The binder covers a surface of a DUF2625 family protein made up of several helices, the loops beside them and the edge of a β-strand. It is a 64-residue minibinder that meets this surface with three helices and a short strand of its own.

Target sequence: STSKTPSYTKSVSWQHHLGALVYGSGGLLIDNGWLRIAGSGHPRLPRDPVSWTQRPEFAGVRALPIADDVAGGIFALNGGDLGEDTGCVYYFAPDTLNWESLEVGYSEFLQWALSGDLDTFYENVRWQQWREDVIKLSATEAFTFYPFLWVQSEEAKTRKVISLTELWEMQYQMKETFTQ

Starting binder sequence: MKLSRKEKVKNSSKYSKSPYKELSKELIYLLDTSEEATEEVIERALEILREISEVADVEVIELN

In silico complex, binder last:
């Protein structure tokens, strides 16, 4: 088929909140660019929720991706396929390669993103010079870690810049291996 | 005790004392009470986001 419409029904928050951000802006870069909230698409942040949900990782999945971070995390509105609480924001956690509910809707997620304590949320992945490293990224890039975030290890981690879509593909492939 | 990610999000909203907390609340109120993303709602949301970007580490990517 041509474009893949998300399989979920309209959530209470989608039209009001995503409409304002999606139609009115190219998105938000938060905390030195660590967290990216999708808008209507722009060369500096070239993704929007509608196109994004058409990616293979979301094929046949009732969910709408809305944001991502430089560690490979993805935030998505649940349309029923990520878990039972439809309309809540779920986080794809790069350390577990699984979706988990944040038990908030888009508006509370946005309030957290704009004014919340992101350092605490990301305390286990941020490194001492992360701000200097992140500000150099484009919004189509992210960091891969070694040892990988999903590997239990006490070794000090190293990091390399990687294409965001390559990181997502690697995470998806690894998730499929774990769930066999 | 380690907090789960959902607890970190919920507690963070509860604990915010930042000078832009009131702007964030205003934005959320606008978005929660508007029935449609009309041109007026979008423009007001962008005004609030621009004000937040002046006092917080938030950049709004403007459309041309």

The binder's first helix lies against target Leu102, Val104, Trp112 and Phe121, with salt bridges around them. Its second and third helices cover the region around target His17, Gly24 and Ser107 to Ser115, while its strand pairs with the target backbone between Gly26 and Asp31. All structures here are computer models, and the effects on binding are predicted from them rather than measured.

## Trial 1: I28A

I28A, in the binder's second helix, is predicted to boost binding. Isoleucine touches target Ser107, Leu110 and Gln111, whereas alanine reaches only Ser107, and binder Ser24 gains contact with target Gln111. The smaller side chain may let the two helices settle together more comfortably. The substitution is carried forward.

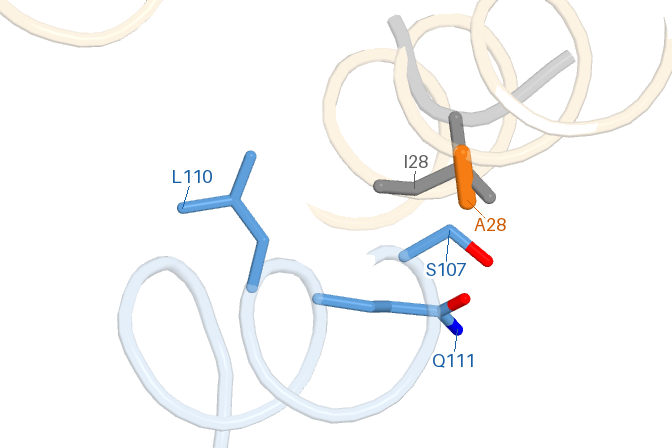
I28A beside target Ser107, Leu110 and Gln111, with the old side chain in gray, the new one in orange and target residues in blue. Dashes in these pictures mark polar contacts in a single prediction; the description keeps to bonds found in a majority of the models.

## Trial 2: S24W and L46S

With S24W in the second helix and L46S in the third, the modelled interaction gets much weaker. Tryptophan reaches target Leu114 but gives up a hydrogen bond to Ser115, while the new serine replaces leucine's packing against target Gly24 with a bond to its backbone. Binder Leu27, Ala28 and Ile42 also lose contacts. Crowding by the indole ring, loss of nonpolar surface or both could be responsible, and the pair is dropped.

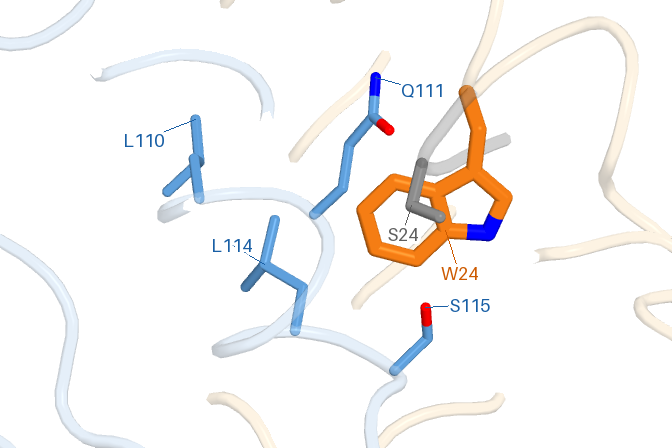
S24W with target Leu110, Gln111, Leu114 and Ser115.

## Trial 3: K6E

K6E, in the first helix, ranks about level with the best design so far and is not kept. Both side chains rest against target Leu102 and Glu103, but the salt bridge to Glu103 gives way to neighboring negative charges. Tolerance of this reversal suggests that the bridge contributes little.

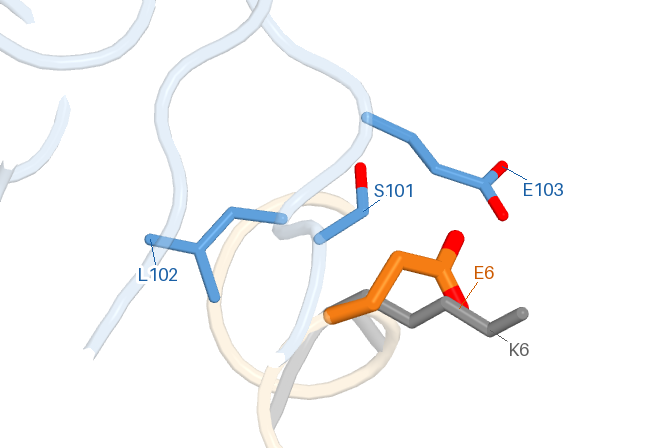
K6E next to target Ser101, Leu102 and Glu103.

## Trial 4: E59D

Predicted binding is essentially unchanged by E59D in the binder's strand. The shorter aspartate loses packing against target Leu29 but retains the backbone hydrogen bond to it and the salt bridge with target Arg44, which may be the more useful interactions. Glutamate stays.

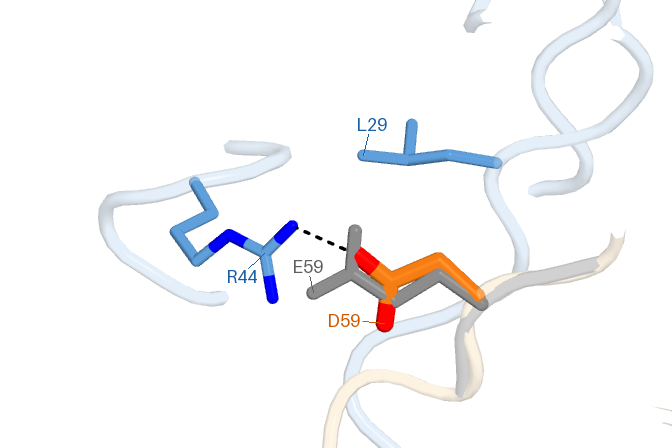
E59D with target Leu29 and Arg44.

## Trial 5: D57E and E59D

Combining D57E, in the loop before the strand, with E59D also leaves the ranking about the same. Binder Glu57 loses aspartate's hydrogen bonds to target Asn32 but avoids its close approach to the charge of target Asp31, effects that may offset each other. Backbone pairing survives at both positions. Neither substitution is adopted.

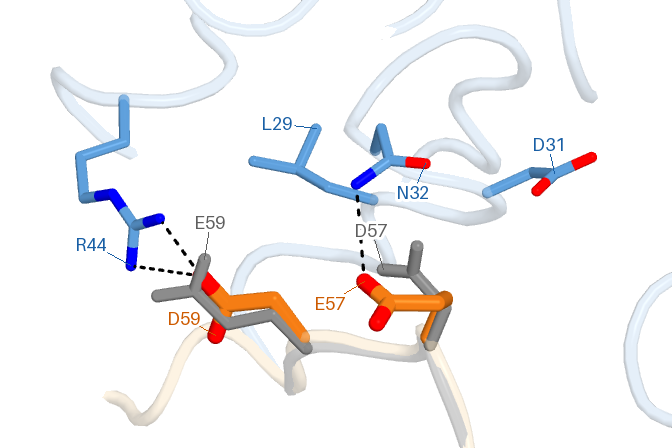
D57E and E59D alongside target Leu29, Asp31, Asn32 and Arg44.

## Trial 6: S13I and L46M

S13I in the first helix and L46M in the third together make the modelled interaction stronger. Binder Ser13 has no consistent partner, whereas isoleucine nestles against target Glu108, Gln111 and Trp112. Methionine keeps leucine's contact with target Gly24 and extends to Ser25. The added nonpolar packing plausibly outweighs contacts lost elsewhere along the first helix, although neither substitution can be credited alone. Both are carried forward.

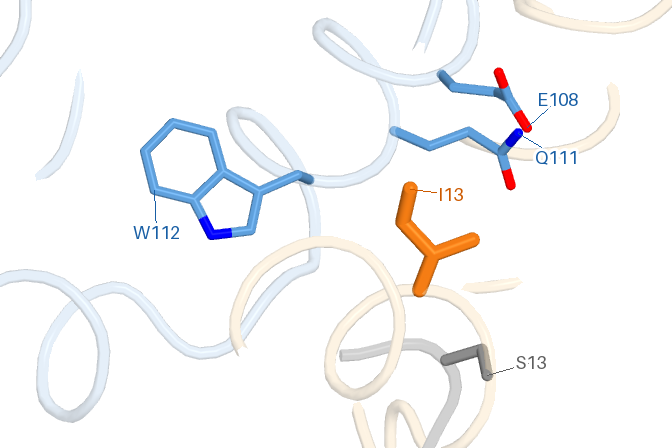
S13I beside target Glu108, Gln111 and Trp112.

## Trial 7: K8Y

K8Y, in the first helix, makes no appreciable difference to predicted binding. Lysine forms a salt bridge with target Glu123 and a hydrogen bond to the Thr120 backbone. Tyrosine loses both and lies against target Thr120 and Phe121, apparently an even exchange of polar bonds for aromatic packing. Lysine is retained.

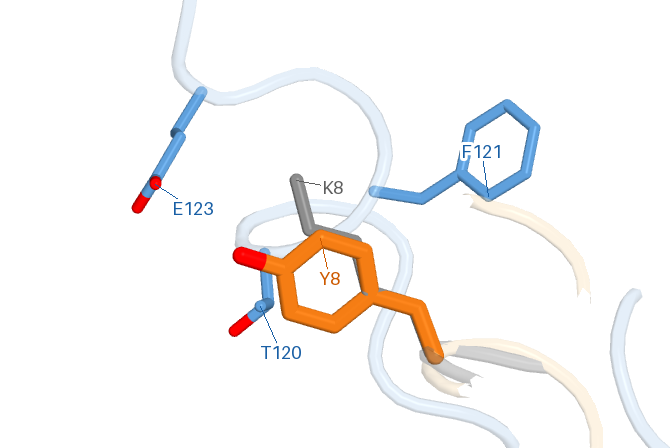
K8Y with target Thr120, Phe121 and Glu123.

## Trial 8: Y20R and A37M

A variant with Y20R in the second helix and A37M in the following loop ranks alongside the best design so far. Arginine keeps tyrosine's contact with target Ser115 and adds a hydrogen bond to the Leu114 backbone. Methionine reaches target His16 as well as Gly19. These extra contacts, and others gained elsewhere, do not explain the flat result. The pair is set aside.

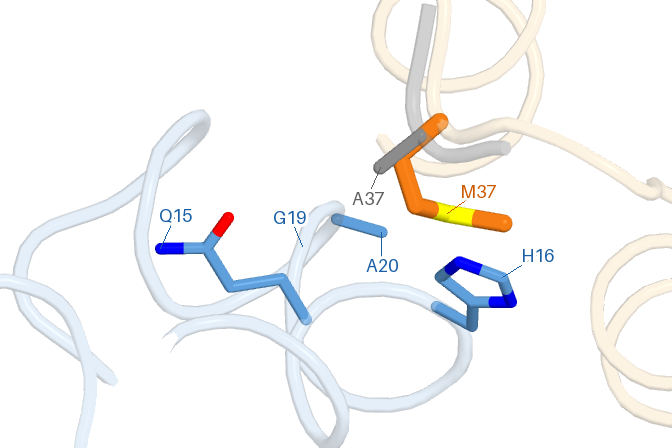
A37M near target Gln15, His16, Gly19 and Ala20.

## Trial 9: Y20S

With Y20S alone, the design ranks better. Tyrosine's contact with target Ser115 is replaced by a hydrogen bond to the Leu114 backbone. Binder Ile52 now touches target Leu114, while binder Ser24 loses its bond to Ser115. Arginine also bonds to this backbone in trial 8, without a net gain, so serine's small size may matter, though A37M clouds that comparison. Y20S joins the best design so far.

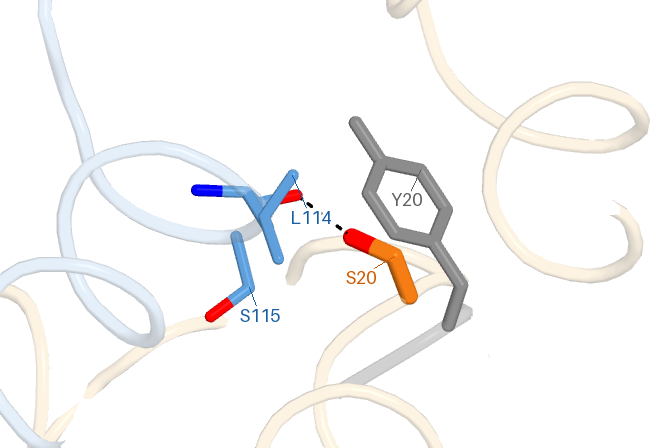
Y20S beside target Leu114 and Ser115.

## Trial 10: I42T

The modelled interaction holds steady with I42T, in the third helix. Threonine preserves isoleucine's contact with target Tyr23 and also touches Ala20, suggesting that a large hydrophobic side chain is not required here. The substitution is not kept.

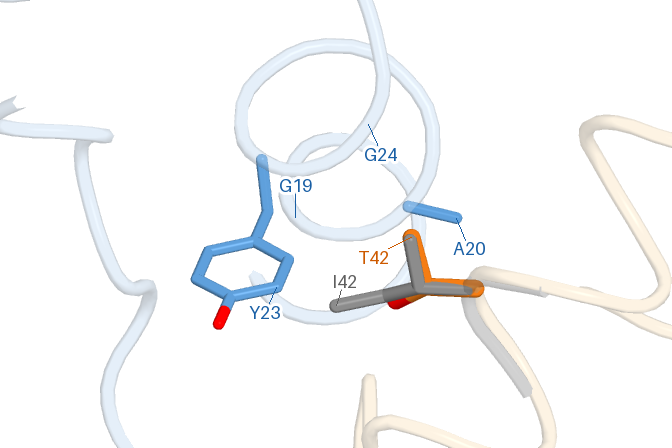
I42T with target Gly19, Ala20, Tyr23 and Gly24.

## Trial 11: L63S

L63S, near the binder's C-terminus, is predicted to leave binding much as it is. Leucine leans on target Gly24 and Ser25, whereas serine hydrogen-bonds to the Ser25 backbone. The polar bond may compensate for the lost packing. Leucine remains.

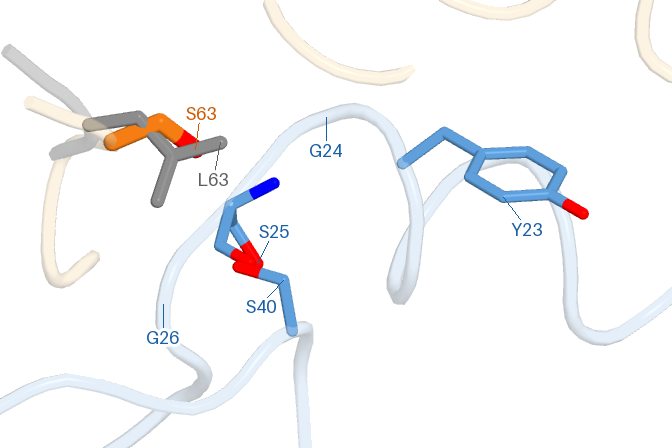
L63S near target Tyr23 through Gly26 and Ser40.

## Trial 12: I52Y

I52Y, in the third helix, is predicted to diminish binding sharply. Either side chain touches target Leu114, but with tyrosine, binder Ser20 loses its hydrogen bond to that residue's backbone. New hydrogen bonds from binder Ser24 and Asp57 do not rescue the variant. The larger ring probably disturbs the fit around target Leu114, and isoleucine is retained.

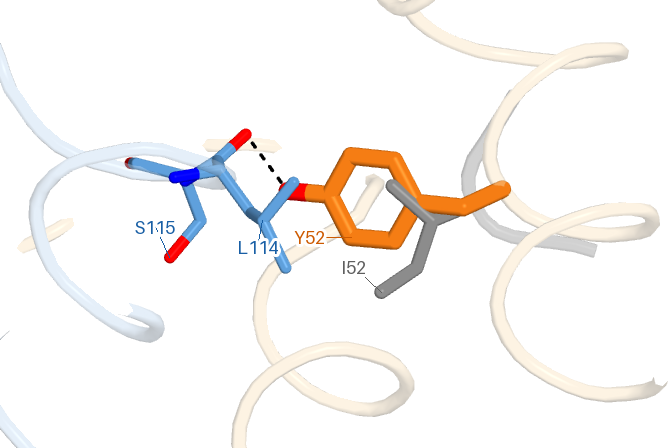
I52Y next to target Leu114 and Ser115.

## Trial 13: K8M and K10F

Making both K8M and K10F in the first helix leaves the ranking essentially unchanged. Methionine rests against target Thr120 and Phe121, while phenylalanine finds no lasting contact. Salt bridges to target Glu123 and Glu103 disappear, again suggesting that these lysine charges are dispensable. Neither substitution is kept.

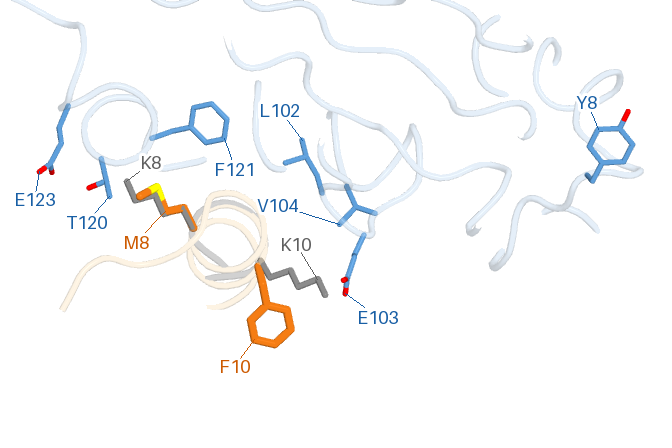
K8M and K10F with target residues including Glu103, Val104, Thr120, Phe121 and Glu123.

## Trial 14: E35S and L63S

The loop substitutions E35S and L63S are together neutral for predicted binding. Binder Glu35 only grazes target His16. Ser35 forms a backbone hydrogen bond to it, but binder Ser34 loses its own, so the bond effectively moves along the loop. Binder Ser63 trades packing for bonds to the backbone of target Gly24 and Ser25. The pair is not adopted.

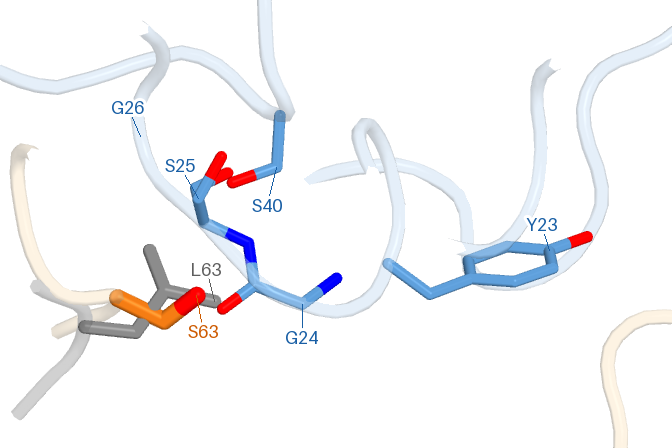
L63S beside target Tyr23, Gly24, Ser25, Gly26 and Ser40.

## Trial 15: I42E

I42E ranks about the same as the best design so far and is not kept. Like threonine, glutamate touches target Ala20 and Tyr23, although binder Leu31 and Ser34 lose their contacts with target His17 and His16, respectively. The position may be exposed enough for the charge to remain in water.

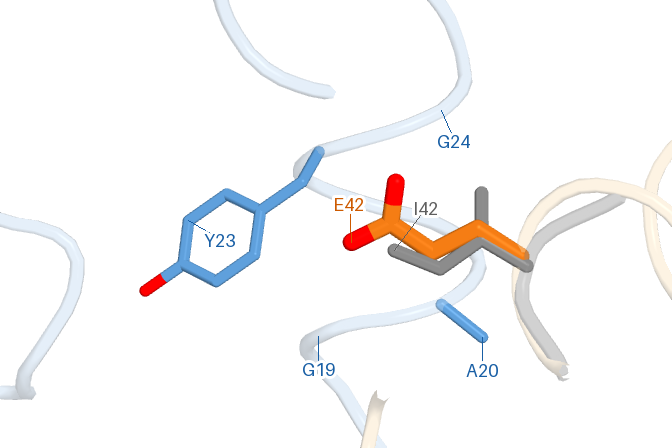
I42E with target Gly19, Ala20, Tyr23 and Gly24.

## What the target wants from a binder

The best design overall carries S13I, Y20S, I28A and L46M. It ranks far better than the starting design, and its interface is predicted with confidence.

Final binder sequence: MKLSRKEKVKNSIKYSKSPSKELSKELAYLLDTSEEATEEVIERAMEILREISEVADVEVIELN

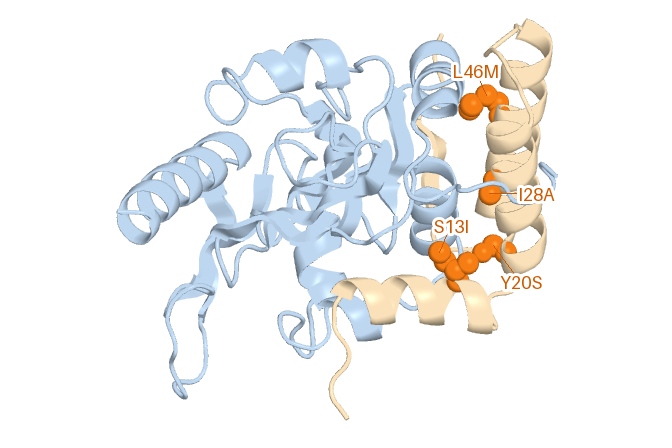
The final complex, with the target in pale blue, the binder in pale orange and the side chains that differ from the start as orange spheres.

The predictions favor nonpolar packing through binder Ile13 and Met46, tested only as a pair, against the target around Trp112 and Gly24, respectively. Along the target helix bearing Ser107, Gln111 and Leu114, they favor small binder side chains: alanine at 28 and a hydrogen-bonding serine at 20. Binder position 52 is better served by isoleucine than by tyrosine.

Other parts of the modelled interface are never varied, so their importance is inferred from contacts alone. Binder Val9, Leu49, Val58 and Ile61 supply aliphatic side chains to hydrophobic target patches. Binder Arg5 pairs with target Asp95 and Glu100, and binder Asp32 bonds to target His17 and Ser107. The backbone at binder positions 57, 59 and 61 pairs with the target's strand edge, with either acidic residue serving at 59 opposite target Arg44.

Binder positions 6, 8, 10, 35, 42 and 63 tolerate the substitutions tried, without predicted gain. The main thing to avoid appears to be aromatic bulk near target Leu114, as with tyrosine at binder position 52 and possibly tryptophan at 24, whose effect cannot be separated from that of L46S. On this surface, the predictions favor side chains that fit the available space over those that merely add contacts.